Researcher: The target is a DUF3833 domain-containing protein from Sphingomonas. Its site mixes greasy strands and loops with many arginines and lysines, so a binder has to cover nonpolar surface while satisfying the charged groups nearby.

The target sequence is: MVLDRGRCCRAVGLSALTLVISSCASIGPSARLDAPAPVFAPLAFFTGHSVGEGVLRVTLSHARRVHVVSDGEVDPDGTLVLVQHVKEGSKPPRERTWHMRELGGGRFAVSLSDAIGPVEADVAGNRLHLRFRGKGGLGIEQWIYRQPGGDTALNRMVVRKFGLPVASLRETIRQVP

The starting design, a 74-residue minibinder, is: NLLDLFDEYDEDEDDPDDIEFNRFSKFMKKVLKAEEKEQKKKKSKSSSKSSGIKDILAIFAKLLKEELKDFYIF

Folding the sequences together gives this model.
């Protein structure tokens, strides 16, 4: 018995790690939050009033509290119009507007008033995945995970400049009845 | 103060989903700290050239710090 080495876990860990890497080729930063349900139905989830609270970590800077108040309504043509008021740290609040419509197969036509060019979006199980570019040469990627019970979602965002991860957000979004 | 609690939670959270950001942020902090120490050692002399790559990284880190300070990120 070779308990004093503790190396048996390394051999098993290596094999398990290889399998996990192969199975999770599409992994985001919060793969442990992936689940088949509740399905992230963005138009249903964001219809009505919701509030987001989070912390934006910024490289070489103090972290910033983020507070987002959102109001969504599906218009007669089936487009969600989601208006957000965003408070980022001590900065003046600002407004941004999303438009989102289903294309089928977990795909969506999405625009954001802040984005430069198109917003790419897809749903897989409980996850909404968003990719877009912001002002100032920022690349933004968000993974939003609907939670059990269905009235909350966890958002994980990475912001890149020149491909470098300059900011990271952890936010909880709650529907408000 | 609830705001102080939120600030405490965001400083040292070791989230495995944030590994890339954590590594980059720590590297950039080291770059600026090393530049600060080097400037202190040769403040009275404009002596010796430093590595070109270290100088470029220090300039980049300073510019990035100033840009992100005032910019709306989210």
């Amino acid at each position: 018995m070779v308990l004093d080495r503790g190396r048996c876990c390394r051999a098993v860990g290596l094999s398990a790690l290889t399998l996990v890497i192969s199975s999770c080729a599409s992994i985001g930063p919060s793969a442990r939050l992936d689940a088949p349900a509740p399905v992230f139905a963005p138009l249903a989830f964001f219809t009505g009033h919701s509030v987001g609270e989070g912390v934006l970590r910024v490289t070489l800077s103090h972290a910033r509290r983020v507070h987002v108040v959102s109001d969504g309504e599906v218009d007669p043509d089936g487009t969600l119009v989601l208006v957000q008021h965003v408070k980022e740290g001590s900065k003046p609040p600002r407004e941004r507007t999303w438009h989102m419509r289903e294309l089928g197969g977990g795909r969506f036509a999405v625009s954001l008033s802040d984005a430069i060019g198109p917003v790419e979006a897809d749903v897989a199980g409980n996850r909404l995945h968003l990719r877009f570019r912001g002002k100032g040469g920022l690349g933004i990627e968000q993974w939003i995970y609907r939670q059990p019970g269905g009235d909350t979602a966890l958002n994980r965002m990475v912001v890149r400049k020149f491909g470098l991860p300059v900011a990271s957000l952890r936010e909880t979004i709650r529907q408000v009845p | 103060n609830l705001l102080d609690l939120f600030d405490e939670y965001d400083e040292d959270e070791d989230d495995p989903d944030d590994i890339e950001f954590n590594r980059f942020s720590k590297f950039m902090k080291k770059v600026l700290k090393a530049e600060e120490k080097e400037q202190k050692k040769k403040k009275s002399k404009s002596s010796s050239k430093s590595s070109g790559i270290k100088d470029i990284l220090a300039i980049f880190a300073k510019l990035l710090k100033e840009e992100l300070k005032d910019f709306y990120i989210f």

How do they fit together?

Modeller: The structures and the changes in binding are all computed, not measured. The binder's first helix lays Phe21 and Phe24 across target Thr59 and Pro165, while its acidic residues meet target arginines. The second helix leads into a tail, where binder Ile73 and Phe74 rest against the target's strands. Each round edits the current lead, meaning the best design so far.

Researcher: Suppose the binder has leucine in place of Glu13 and methionine in place of Phe24. Is that an upgrade?

Modeller: No, a predicted downgrade, so both edits are dropped. Loop position 13 has no lasting target contact with either residue. Met24 still meets target Leu164 and Pro165 but loses Thr59. A flexible chain may cover this patch less well than a broad ring, though the paired edits prevent assigning blame.

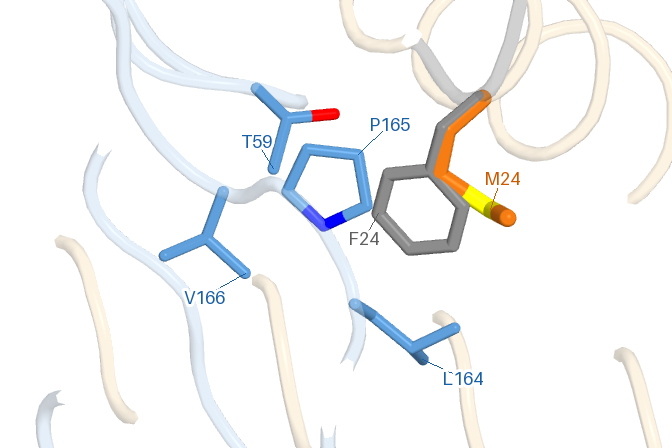
Methionine in place of Phe24, with the old side chain gray, the new one orange, and target Thr59, Leu164, Pro165 and Val166 blue. Each close-up shows one of several predicted models, with close polar atoms joined by dashes; only those that persist from model to model count as bonds in the text.

Researcher: What does alanine in place of Arg23 do to affinity?

Modeller: It reduces predicted affinity, so Arg23 stays. Neither residue at this first-helix position holds the target, yet the binder shifts. Its Asp15 loses a salt bridge to target Arg32, and its Lys69 and Asp70 lose backbone hydrogen bonds to target Arg64 and Lys91. The effect appears indirect, and the contacts don't reveal its cause.

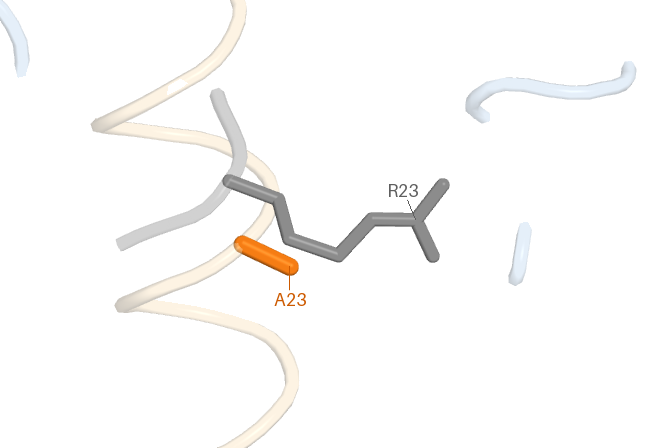
Alanine in place of Arg23, with no target residue near enough to draw.

Researcher: If valine in place of Ser25 is the only difference from the current lead, does binding remain the same?

Modeller: No, it is expected to decrease, and the edit is discarded. Ser25, on the first helix, hydrogen-bonds to target Thr59, which valine's side chain cannot do. The binder moves, bringing its Leu5 onto target Leu60 and Ser61 while its Asp17 leaves target Pro29. This suggests position 25 needs a polar group.

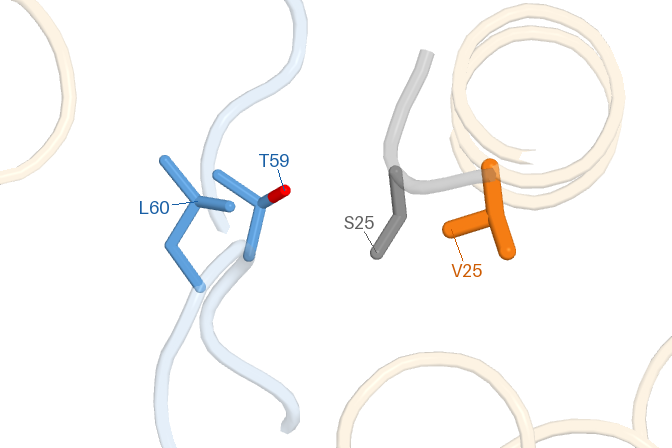
Valine in place of Ser25, beside target Thr59 and Leu60.

Researcher: Does glutamine in place of Lys29 make the binder stickier?

Modeller: No, about equally sticky in the model, so the current lead stands. Both side chains only graze target Leu60 from the first helix, and the charge seems to matter little. A new salt bridge between binder Asp18 and target Arg170 brings no evident benefit.

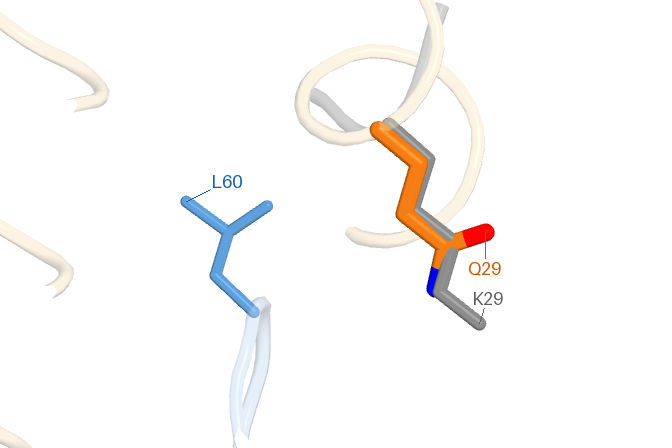
Glutamine in place of Lys29, near target Leu60.

Researcher: Do glycine in place of Asp70 and leucine in place of Tyr72 improve recognition of the target?

Modeller: No, predicted recognition worsens, and neither is kept. In the tail, Asp70 makes a backbone hydrogen bond to target Lys91, while Tyr72 lies against target Lys91 and Arg94 and bonds to the backbone of Pro92. Their replacements only skim the target, and the binder repositions. Glycine may loosen the tail, or leucine may fit poorly; this round cannot separate them.

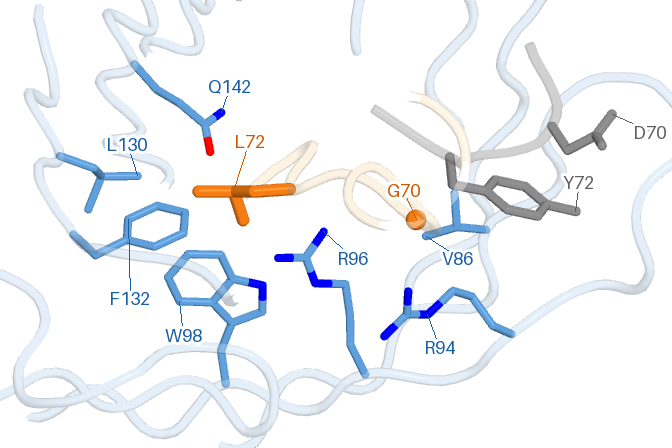
Glycine in place of Asp70 and leucine in place of Tyr72, with the old binder overlaid on the new pose near target Arg94, Arg96, Phe132 and Gln142.

Researcher: Does histidine in place of Phe24 make a better or a worse binder?

Modeller: A far worse one by prediction, so Phe24 remains. Its ring covers target Thr59, Leu164 and Pro165, whereas the histidine variant has no reliable bound arrangement to inspect. A polar ring plausibly suits this largely nonpolar patch badly.

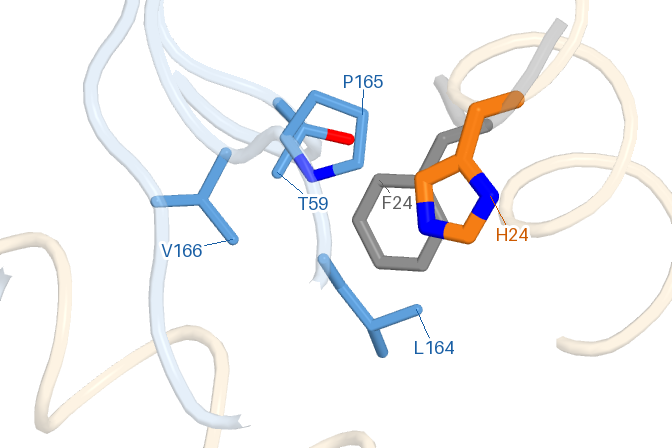
Histidine in place of Phe24, with target Thr59, Leu164, Pro165 and Val166.

Researcher: Suppose we take aspartate in place of Glu13. Is that an upgrade?

Modeller: No, the prediction is more of a wash, and Glu13 stays. This loop position goes from no persistent contact to brushing target Arg57. Keeping the charge at the edge of the interface probably changes little.

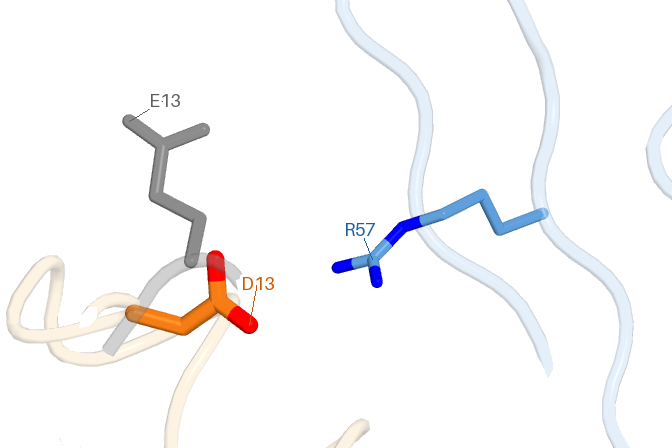
Aspartate in place of Glu13 near target Arg57, with the old binder overlaid on the new pose.

Researcher: What does proline in place of Tyr72 do to affinity?

Modeller: It raises computed affinity, and this becomes the current lead. Proline still rests against target Lys91 and Arg94, although the hydrogen bond to the backbone of target Pro92 disappears. No added contact explains the gain. Proline restricts the backbone, so it may hold the tail in a suitable shape, which the earlier leucine and glycine would not enforce.

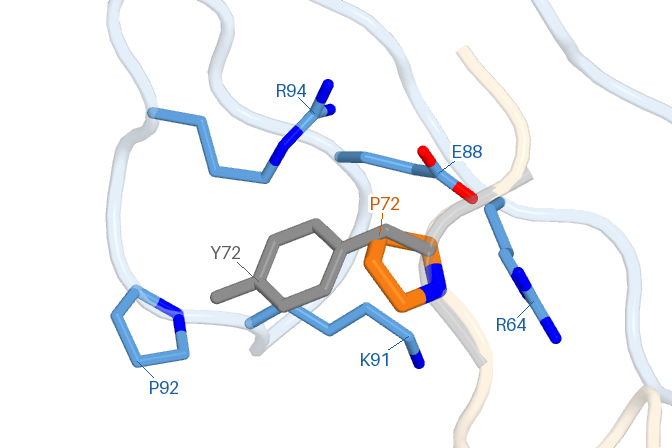
Proline in place of Tyr72, among target Arg64, Glu88, Lys91, Pro92 and Arg94.

Researcher: With lysine in place of Phe71 as the only difference, does binding remain the same?

Modeller: Yes, modelled binding is about the same, and the edit is not adopted. This tail position keeps its backbone hydrogen bond to target Arg64, but gives up contact with target Lys135 and Leu138 and brings a positive charge near target Lys161. That tolerance suggests the backbone matters more here than the ring.

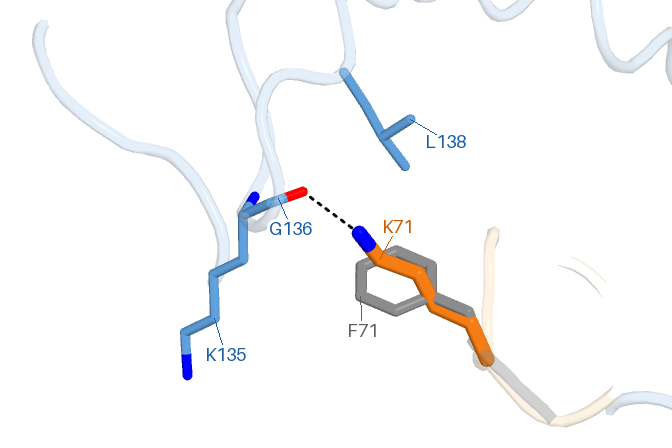
Lysine in place of Phe71, with target Lys135, Gly136 and Leu138.

Researcher: Does aspartate in place of Ser25 make the binder stickier?

Modeller: Yes, it is predicted to be stickier, and Asp25 joins Pro72 in the current lead. Aspartate preserves the hydrogen bond to target Thr59, nestles against that residue, and adds a bond to the backbone of target Leu60. A carboxylate can accept hydrogen bonds through both oxygens, which may explain why it outdoes serine while valine falls behind.

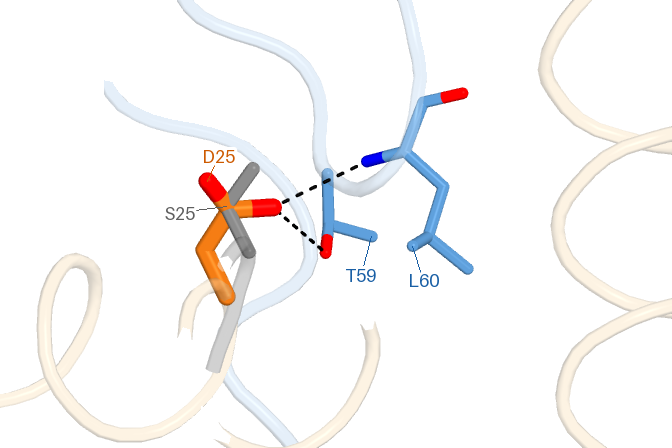
Aspartate in place of Ser25, beside target Thr59 and Leu60.

Researcher: Does alanine in place of Glu20 improve recognition?

Modeller: No, predicted recognition is essentially unaffected, so Glu20 stays. In this comparison, either residue only brushes target Pro165 from the first helix, so there is apparently little to lose by shortening it.

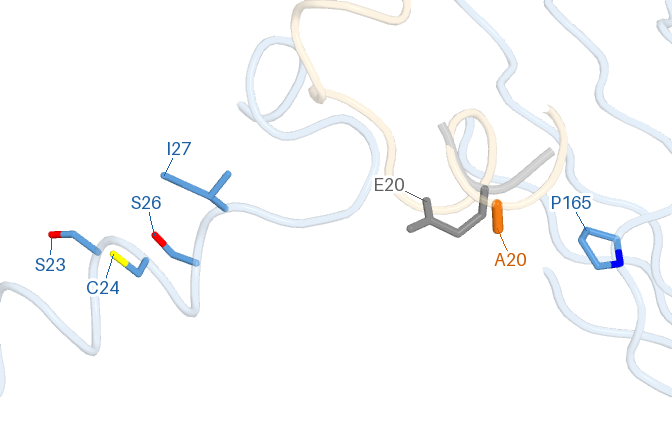
Alanine in place of Glu20, with target Ser23, Cys24, Ser26, Ile27 and Pro165.

Researcher: Is the binder better or worse with isoleucine in place of Glu8?

Modeller: Neither; computed binding stays comparable, and the current lead is unchanged. This loop position makes no sustained target contact before or after, so the greasy side chain presumably finds nothing to cover.

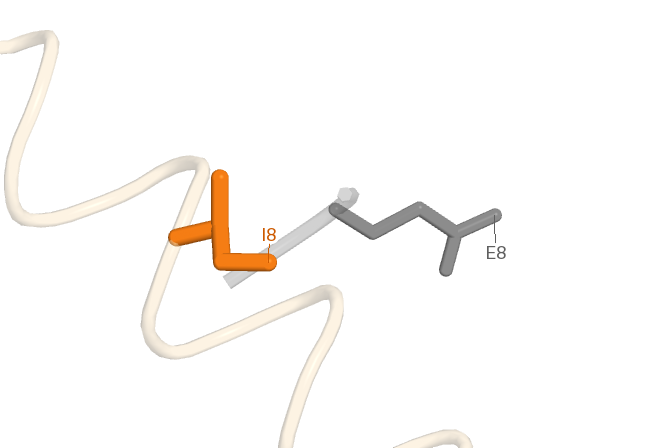
Isoleucine in place of Glu8, with the old binder overlaid on the new pose and no target residue near enough to draw.

Researcher: Suppose the binder has tryptophan in place of Lys29 and tyrosine in place of Phe74. Is that an upgrade?

Modeller: Yes, a predicted upgrade, and both enter the current lead. Trp29 lies against target Leu60, which lysine only grazes. Tyr74 retains the ring's contacts with target Val66, Val68, Arg96, Met157 and Leu169, along with backbone hydrogen bonds to target Glu88, Arg94 and Arg96. Its hydroxyl adds hydrogen bonds to target Asn155 and Glu171. Both edits make chemical sense, but neither can be credited alone.

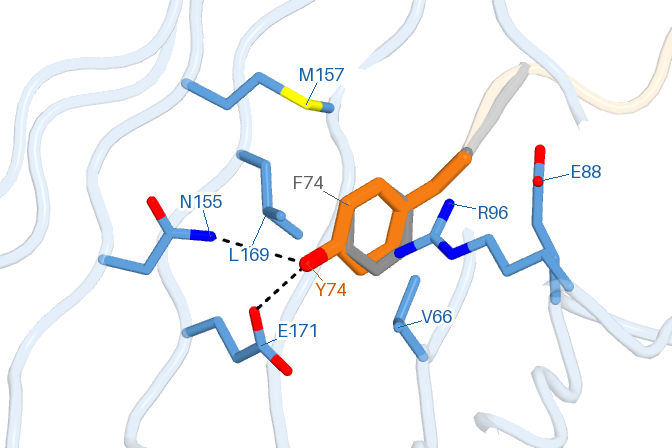
Tyrosine in place of Phe74, among target Val66, Glu88, Arg96, Asn155, Met157, Leu169 and Glu171.

Researcher: What do leucine in place of Lys69 and glutamate in place of Tyr74 do to affinity?

Modeller: They greatly reduce predicted affinity, and both are dropped. At the end of the second helix, position 69 loses its backbone hydrogen bond to target Arg64, as do binder Leu68 and Phe71. Glu74 forms a salt bridge with target Arg94 but abandons the pocket that tyrosine fills. The cost of burying a charge among nonpolar residues is a likely reason, though Leu69 may contribute.

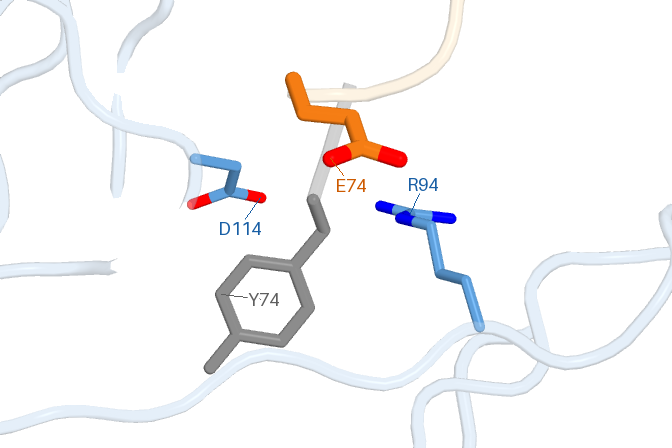
Glutamate in place of Tyr74, with target Arg94 and Asp114 and the old binder overlaid on the new pose.

Researcher: If glycine in place of Ser48 is the only difference, does binding remain the same?

Modeller: Yes, it is expected to remain about the same, and Ser48 is retained. Neither residue engages the target from this loop. Binder Asp17 gains a hydrogen bond to target Ser30 and a salt bridge to target Arg156, without evident advantage.

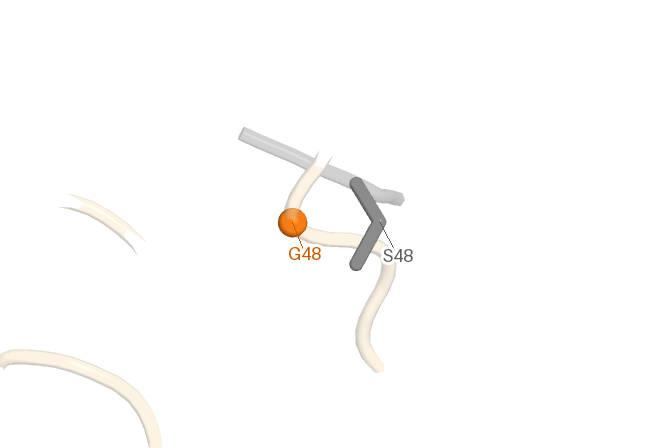
Glycine in place of Ser48, with no target residue near enough to draw.

Researcher: Which design comes out best overall?

Modeller: The one carrying Asp25, Trp29, Pro72 and Tyr74. It is predicted to bind far better than the start, and its interface is modelled with confidence.

Its sequence is: NLLDLFDEYDEDEDDPDDIEFNRFDKFMWKVLKAEEKEQKKKKSKSSSKSSGIKDILAIFAKLLKEELKDFPIY

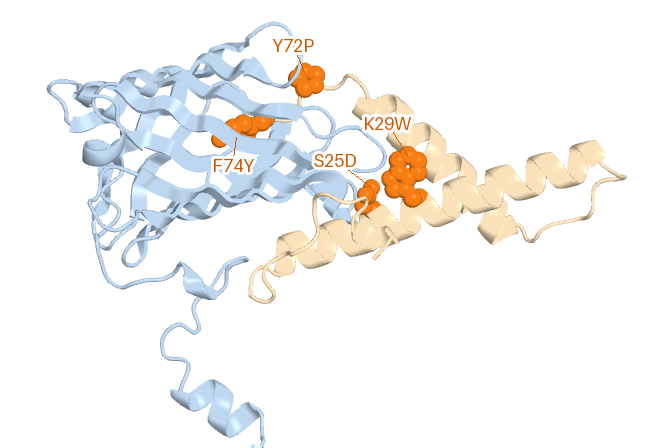
The final complex, with the target pale blue, the binder pale orange, and side chains that differ from the start as orange spheres.

Researcher: What does this target want from a binder?

Modeller: On the binder's first helix, the predictions favor phenylalanine at 24 over target Thr59, Leu164 and Pro165, and a hydrogen-bond acceptor such as aspartate at 25. The preferred design also has Phe21 against the strands, Met28, Trp29 and Leu32 around target Leu60, and aspartates facing target Arg160 and Arg170, although their individual contributions are untested.

In the tail, the predictions favor proline at 72, backbone hydrogen bonds to target Arg64, Glu88, Arg94 and Arg96, and an aromatic ring at 74 beside nonpolar Ile73, with tyrosine also reaching target Asn155 and Glu171. They argue against histidine at 24, valine at 25 and alanine at 23, even though that position has no lasting target contact. With less certainty, because those edits come in pairs, they also disfavor a more flexible tail and a charge at 74.